# Mutating a minibinder against an RNA-binding S4 domain-containing protein

The target was an RNA-binding S4 domain-containing protein from Sphingobacteriaceae.

Target sequence: MQTFTLKGEFIQMIQLLKVMNWVEHGAMAQWVVEEGLVKYNGEVDLRKRLKVKVGDIVEFDGNKVKII

Starting binder sequence: MTDEELIRFLLQIFERQYGLSPRAVEVARRIIRRALAIPLSELDAFLDRERDRVLSADFSPRDLEGFRKAHRLGSRLLQRYRESKAAEAAKAQ

A model of the two together, with the target as the first chain:
């Protein structure tokens, strides 16, 4: 499982997807969230600007990252 | 974003998330390539006809369900992509 070291209080979901290079384009980050393809702490979440924090786990397309 | 990036993105989802077989993925690839080449005004009707065609073909129940999901996602994202490209072209003139 990959890790992402958070430098601030949070990272927005769509920014995380881009930083992890799980999507090739910013528009794709928005699309995958809107279409229900992203899990936040084990549950599908449709919030594009969800504030992801230390301890959270995000999953998309067989990729999984823990925020530390 | 390029056409090839969109094609790769959609087909990865269709295969990994929707479980399309290799045969079904190749059918979807051909449909997407055609969808990117036709006039934008014809896109929705084309995709609806292709959905009906593949749902009537000799595919497994898993592939048929995958095609229904692929049509829903693909119709939405291809339309958004094609409209974005048309808007870019209009502004460049």
């Amino acid at each position: 499982m990959q890790t992402f070291t958070l430098k601030g209080e949070f990272i927005q979901m769509i920014q995380l997807l881009k930083v992890m290079n799980w999507v090739e384009h910013g528009a794709m980050a928005q699309w995958v969230v809107e279409e229900g393809l992203v899990k936040y702490n084990g549950e599908v979440d449709l919030r594009k600007r969800l504030k992801v924090k230390v301890g959270d786990i995000v999953e998309f397309d067989g990729n999984k990252v823990k925020i530390i | 974003m390029t056409d090839e990036e969109l094609i790769r993105f959609l087909l990865q989802i269709f295969e990994r998330q929707y479980g399309l077989s290799p045969r079904a993925v190749e059918v979807a690839r051909r449909i997407i390539r055609r969808a990117l080449a036709i006039p934008l005004s014809e896109l929705d009707a084309f995709l609806d006809r292709e959905r009906d065609r593949v749902l009537s073909a000799d595919f497994s129940p898993r592939d048929l369900e995958g095609f229904r999901k692929a049509h829903r996602l693909g119709s939405r994202l291809l339309q958004r992509y094609r409209e974005s490209k048309a808007a870019e072209a209009a502004k460049a003139q």

All structures and binding outcomes described here were predicted by computation, and none was measured in an experiment.

## The rim of the interface and binder position 80

The first design combined Tyr18Phe in the binder's helix 1 with Ser84Met in helix 4, and predicted binding became far better than that of the starting sequence. Tyr18 had only grazed the target's Leu37, and Phe18 made no steady contact. Neither did serine or methionine at position 84 in this comparison.

Elsewhere, the binder's Leu73, Leu77 and Arg80 gained packing against the target's Leu37, Glu35 and Trp31, respectively, while its Phe9 left Trp31 and its Ile13 left Leu37. Helix 4 may have settled more closely onto the target, but neither mutation could be credited separately. Both were carried forward.

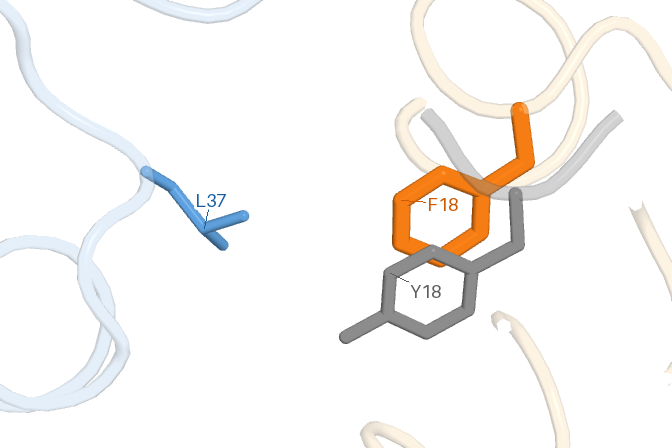
Tyr18Phe beside the target's Leu37, with the old side chain in gray, the new one in orange and the target in blue. Each close-up shows one of several predicted models, with close polar atoms joined by dashes; the description keeps to bonds found in a majority of the models.

Relative to the best design so far, Arg80Leu in helix 4 reduced predicted binding. Arg80 had rested against the target's Trp31 and formed salt bridges with its Glu34 and Glu35. Leucine kept the tryptophan contact but had no charge to offer the glutamates, suggesting that packing alone did not satisfy this site.

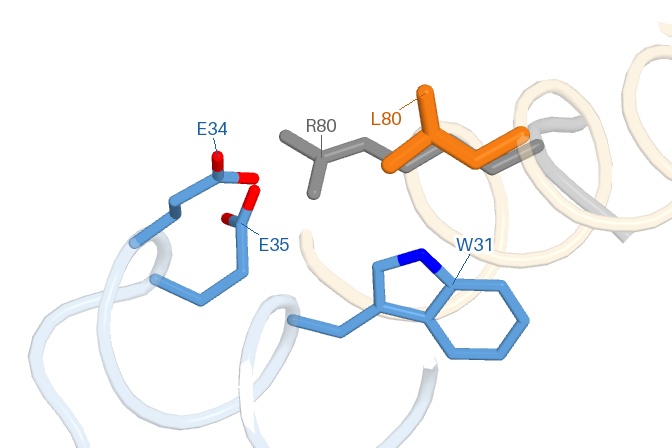
Arg80Leu with the target's Trp31, Glu34 and Glu35.

## The binder's N-terminus

After Met1Tyr and Gln12Lys, the binder was predicted to hold the target far more loosely than the best design so far did. Met1, in the N-terminal loop, had nestled against the target's His25, Met28 and Trp31, whereas Gln12 in helix 1 had only brushed the target's Asp61. The mutant could not be placed reliably, leaving no new contacts to interpret. A rigid ring may have fitted poorly where flexible methionine had been, although the lysine could also have contributed.

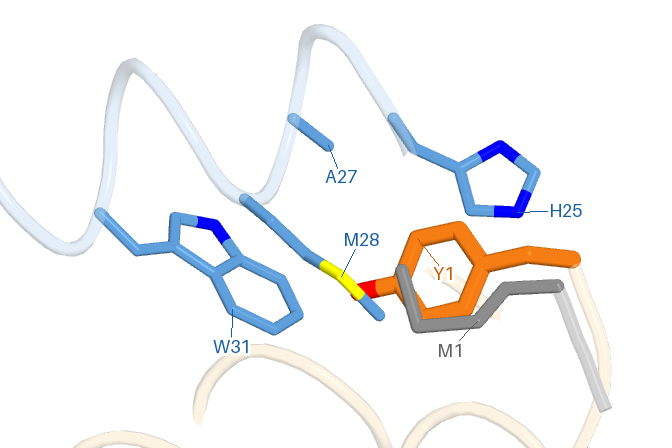
Met1Tyr with the target's His25, Ala27, Met28 and Trp31.

Much weaker binding was computed for Met1Leu together with Leu73Phe. Leu1 still touched the target's His25 and Trp31 but no longer reached Met28. In helix 4, Phe73 met the same target residues as leucine had, Glu35 and Leu37. The binder's Ile13 gained contact with that Leu37, while its Arg76 stopped packing against Glu35. Either the shorter reach at position 1 or the extra bulk at position 73 could have been responsible.

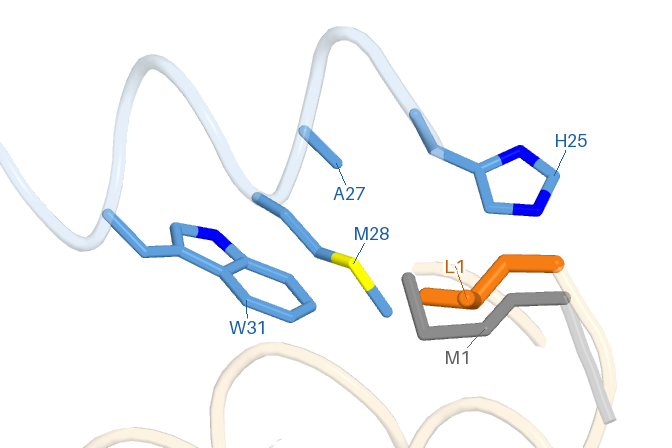
Met1Leu with the target's His25, Ala27, Met28 and Trp31.

When it came to Met1Gln alone, predicted binding got far worse. Glutamine lay against the target's His25 and hydrogen-bonded to it, but gave up Met28 and Trp31. The binder's Leu77 also lost the target's Glu35, and new contacts from binder Phe9 and Met84 to target Phe60 and Trp31 did not compensate. Glutamine is about as long as methionine, so the result suggested that this patch needed a nonpolar side chain. Met1 was retained.

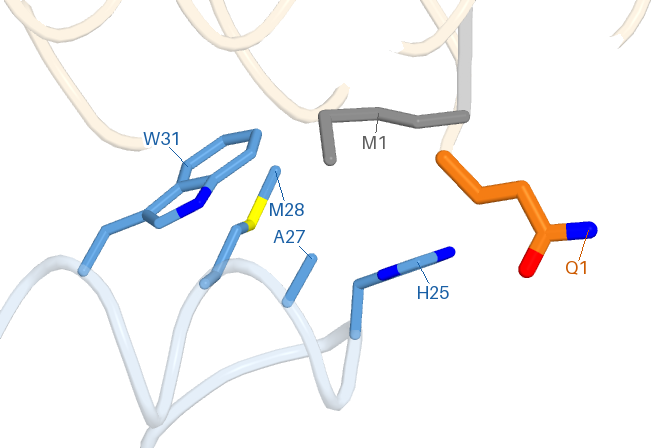
Met1Gln with the target's His25, Ala27, Met28 and Trp31.

## The target's acidic residues

The effect of Arg80Lys, relative to the best design so far, was to improve predicted binding. Like arginine, lysine lay against the target's Trp31 and paired with Glu34 and Glu35, so the contacts did not explain the gain. Its more compact charged tip may simply have been easier to accommodate. Lys80 was carried forward alongside Phe18 and Met84.

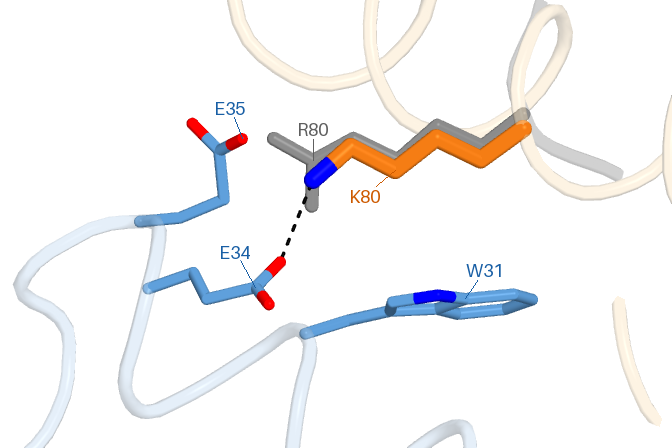
Arg80Lys with the target's Trp31, Glu34 and Glu35.

After Gln12Arg, the modelled binder held on about as tightly as the best design so far. Arginine might have paired with the target's Asp61, but it only skimmed that residue, as glutamine had. The binder's Arg16 gained a hydrogen bond to the Asp61 backbone, while its Leu77 lost contact with the target's Glu35. Merely placing an opposite charge nearby seemed to achieve little, and Gln12 stayed.

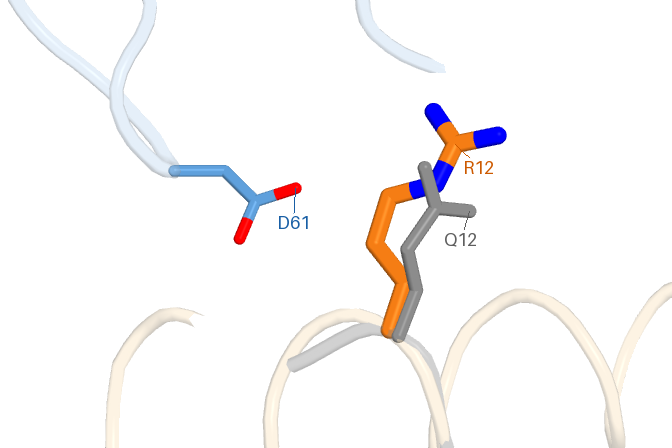
Gln12Arg with the target's Asp61.

The computed result for Gln17Arg with Lys80Trp was far weaker binding. Gln17 in helix 1 had touched and hydrogen-bonded to the target's Asp61, and Lys80 had engaged the target's Trp31, Glu34 and Glu35. No dependable bound arrangement emerged for the mutant. Tryptophan cannot form salt bridges, so the loss was consistent with Arg80Leu, though the share due to Arg17 remained unknown.

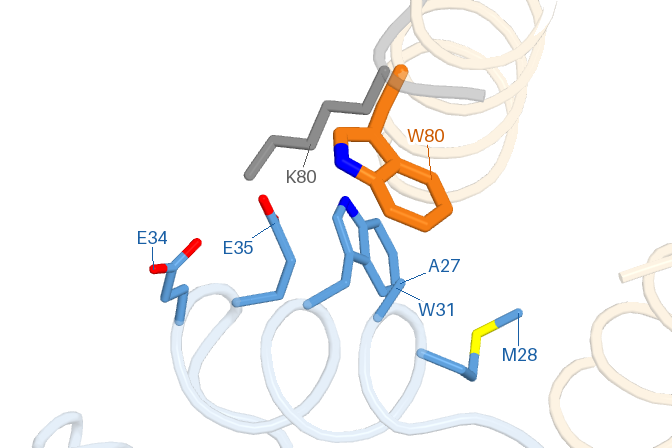
Lys80Trp with target residues including Trp31, Glu34 and Glu35.

With Gln12Ile and Arg76Val, predicted binding became much worse. Position 12 remained at the fringe of the target's Asp61. In helix 4, Arg76 had both leaned on the target's Glu35 and formed a salt bridge with it, and valine preserved only the packing. The binder's Leu77 lost its Glu35 contact too. The missing charge pair was a plausible cause, although the two mutations were not tested apart.

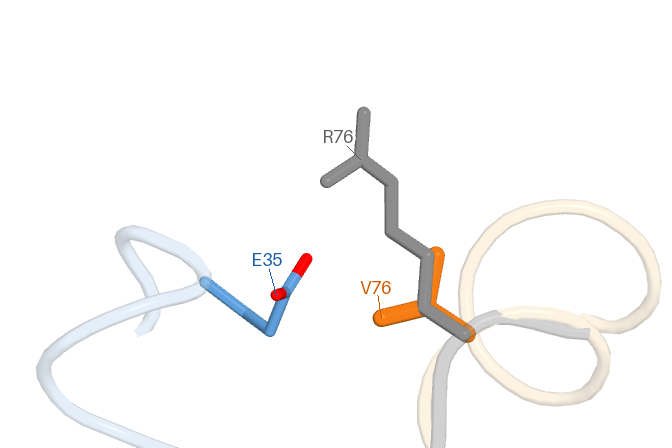
Arg76Val with the target's Glu35.

Pairing Glu5Asp with Arg76Met sharply reduced predicted binding relative to the best design so far. In helix 1, Asp5 behaved like glutamate, touching and hydrogen-bonding to the target's His25 while sitting near the like charge of its Glu24. Met76 packed against the target's Glu35 without a salt bridge.

The binder's Phe9 gained contacts with the target's Val23 and Phe60, while binder Arg16 and Leu77 lost packing against target Asp61 and Glu35. A long neutral side chain apparently could not stand in for Arg76, though shortening residue 5 may also have mattered.

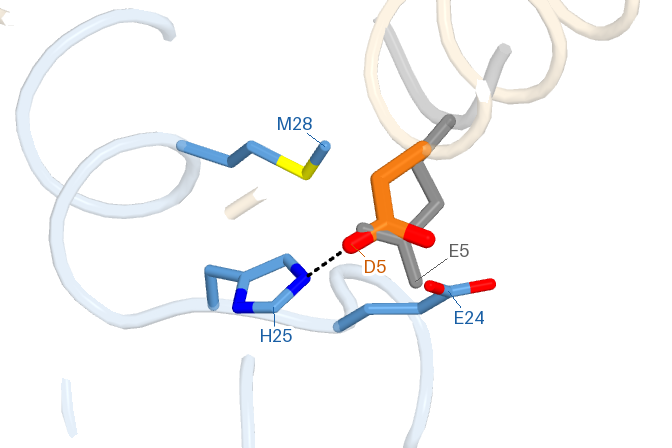
Glu5Asp with the target's Glu24, His25 and Met28.

After Glu5Asn alone, the binder was expected to grip more loosely than the best design so far. Asparagine removed the like-charge pairing with the target's Glu24 and hydrogen-bonded to both Glu24 and His25, but it no longer packed against the histidine. That packing may have been worth more than relief from repulsion, which water can screen at a protein surface. Glu5 was kept.

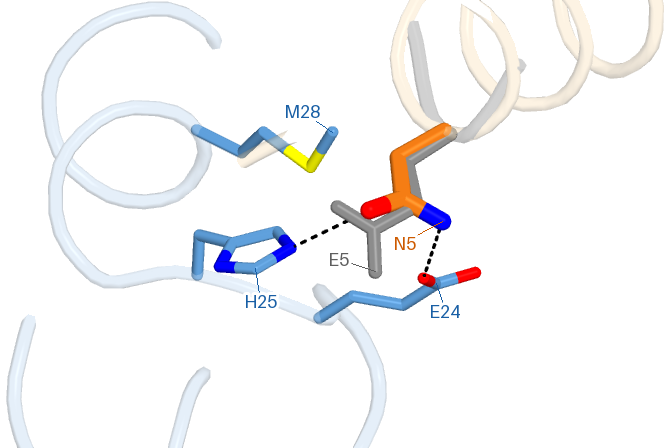
Glu5Asn with the target's Glu24, His25 and Met28.

## Helices 1 and 4 around the target's Trp31

Far weaker binding was computed for Arg76Tyr combined with Tyr81Thr, both in helix 4. Arg76 had paired with the target's Glu35, and Tyr81 had rested on its Trp31. The mutant's position on the target was too uncertain for contacts to be assigned. Losing a positive charge at one site, an aromatic ring at the other, or both could have accounted for the result.

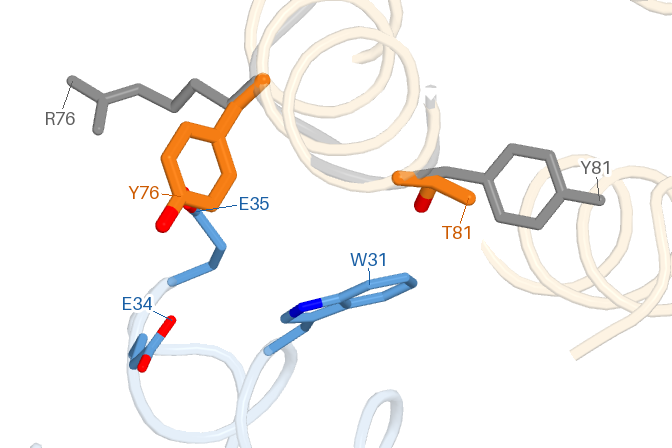
Arg76Tyr and Tyr81Thr laid onto the earlier design's pose, with the target's Trp31, Glu34 and Glu35.

As for Leu77Ile with Lys91Ala, also in helix 4, predicted binding got better. Leu77 had touched the target's Trp31 and Glu35, whereas isoleucine touched only Trp31, and the binder's Leu6 now reached that ring too. Position 91 had no lasting target contact before or after. The differently branched isoleucine may have improved the fit around the tryptophan, or alanine may have helped through its preference for helices. Both mutations joined the best design so far.

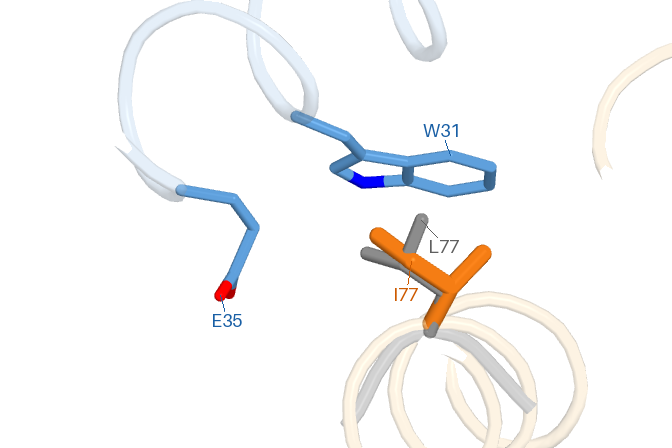
Leu77Ile with the target's Trp31 and Glu35.

Relative to that design, Arg8Asn in helix 1 did essentially nothing to predicted binding. Arg8 had formed a salt bridge with Glu24 in a target loop, while asparagine made no persistent contact. This bridge therefore seemed to contribute little, unlike those at binder position 80. The mutation was not adopted.

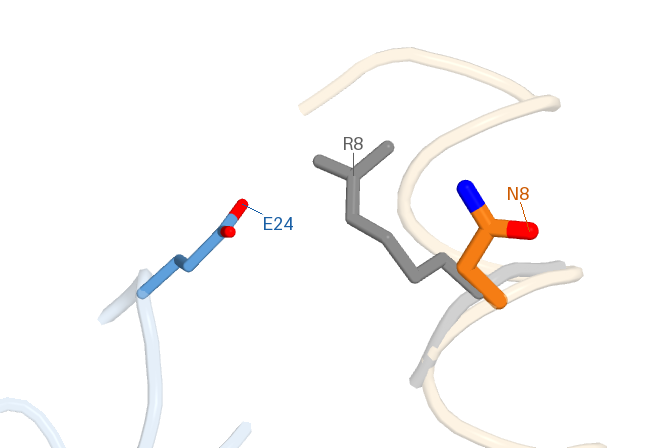
Arg8Asn with the target's Glu24.

After Phe9Gly, the binder's predicted hold was far looser than that of the best design so far. Phe9 in helix 1 had covered the target's Met28 and Val32, and glycine left no side chain to do so. The binder's Leu6 also lost the target's Trp31, and its Lys80 lost the salt bridge to Glu35. Removing the ring probably cost hydrophobic packing, and glycine may also have made the helix less stable.

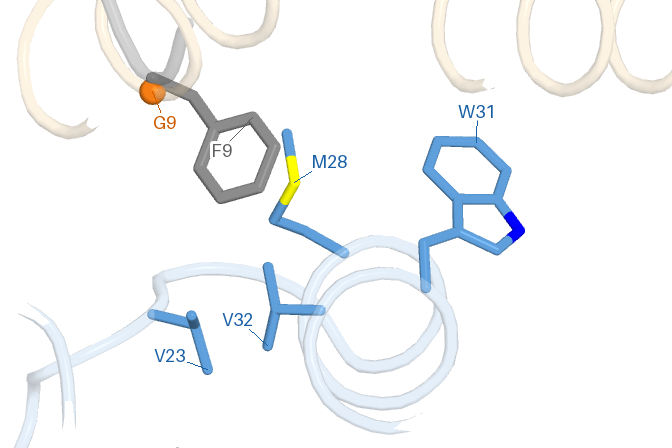
Phe9Gly with the target's Val23, Met28, Trp31 and Val32.

Computation gave much weaker binding for Leu73Tyr with Lys80Arg. Tyr73 kept leucine's contacts with the target's Glu35 and Leu37. Arg80 kept the salt bridges and the target's Trp31, and added packing against Glu34. Binder Phe18 gained target Leu37, while binder Ile13 lost target Phe60. These shifts did not clearly explain so large a drop. Arginine had already fared worse than lysine, and a bulky ring at position 73 may have added to the cost.

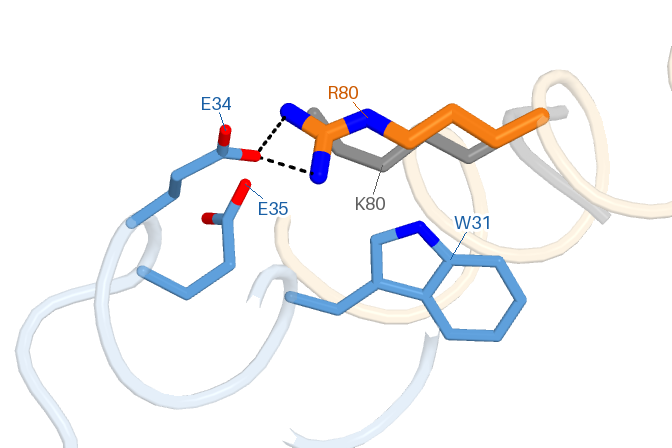
Lys80Arg with the target's Trp31, Glu34 and Glu35.

With Leu6Arg and Phe9Tyr together in helix 1, predicted binding got far worse. Leu6 had lain against the target's Trp31, and Phe9 against its Met28 and Val32. Modelling produced no trustworthy placement for the mutant. Both mutations brought polar groups to a largely nonpolar patch, where shedding their water could have been costly, but neither could be blamed alone.

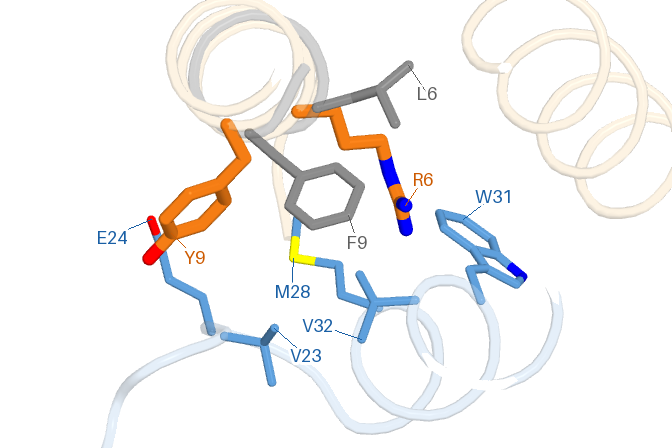
Phe9Tyr and Leu6Arg laid onto the earlier design's pose, with target residues including Met28, Trp31 and Val32.

The effect of Phe9Trp with Arg16His was a large reduction in predicted binding from the best design so far. Trp9 retained the target's Met28 and Val32 and added Trp31. Farther along helix 1, Arg16 had packed against the target's Asp61 and formed a salt bridge, whereas histidine scarcely reached it. The binder's Glu5, Leu6 and Ile13 also lost packing against the target's His25, Trp31 and Phe60, respectively. The larger ring may have displaced its neighbours, or the lost bridge may have loosened the helix. Neither mutation was kept.

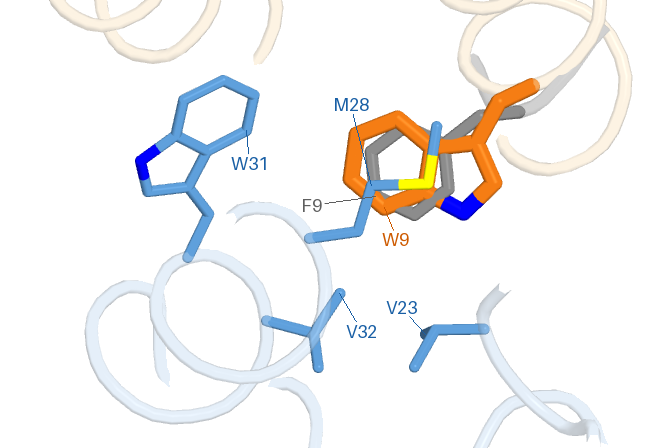
Phe9Trp with the target's Val23, Met28, Trp31 and Val32.

## The whole interface

The best design overall carried Tyr18Phe, Leu77Ile, Arg80Lys, Ser84Met and Lys91Ala. It was predicted to bind far better than the starting sequence, and its interface was modelled with confidence.

Final binder sequence: MTDEELIRFLLQIFERQFGLSPRAVEVARRIIRRALAIPLSELDAFLDRERDRVLSADFSPRDLEGFRKAHRLGSRILQKYREMKAAEAAAAQ

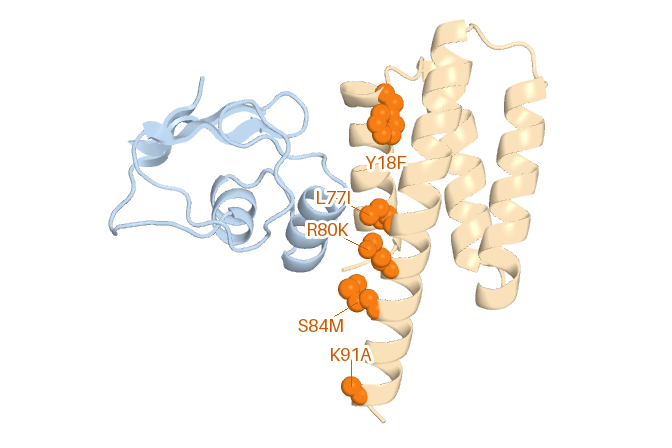
The final complex, with the target in pale blue, the binder in pale orange and the side chains that differ from the start as orange spheres.

The predictions favored a binder that covered the target's Met28, Trp31 and Val32 with nonpolar side chains. The clearest evidence was for flexible methionine at binder position 1 and phenylalanine at position 9. In the final model, the binder's Leu6, Ile77, Tyr81 and Met84 also surrounded Trp31, although changes at these positions were only ever tested in pairs.

Beside this patch, the predictions favored positive charges facing the target's Glu34, Glu35 and Asp61. At binder position 80, lysine did better than arginine, and arginine better than leucine. Paired mutations suggested keeping arginine at positions 76 and 16 and leucine at position 73. Glutamate was preferred at position 5 despite a nearby like charge, whereas the salt bridge from position 8 appeared dispensable.

The changes to avoid, according to the predictions, were a polar replacement for Met1, removal of the Phe9 ring and loss of the charge at position 80. With less certainty, they also argued against neutral residues at positions 16 and 76, a charge at position 6 and larger aromatic side chains at positions 1, 9 and 73.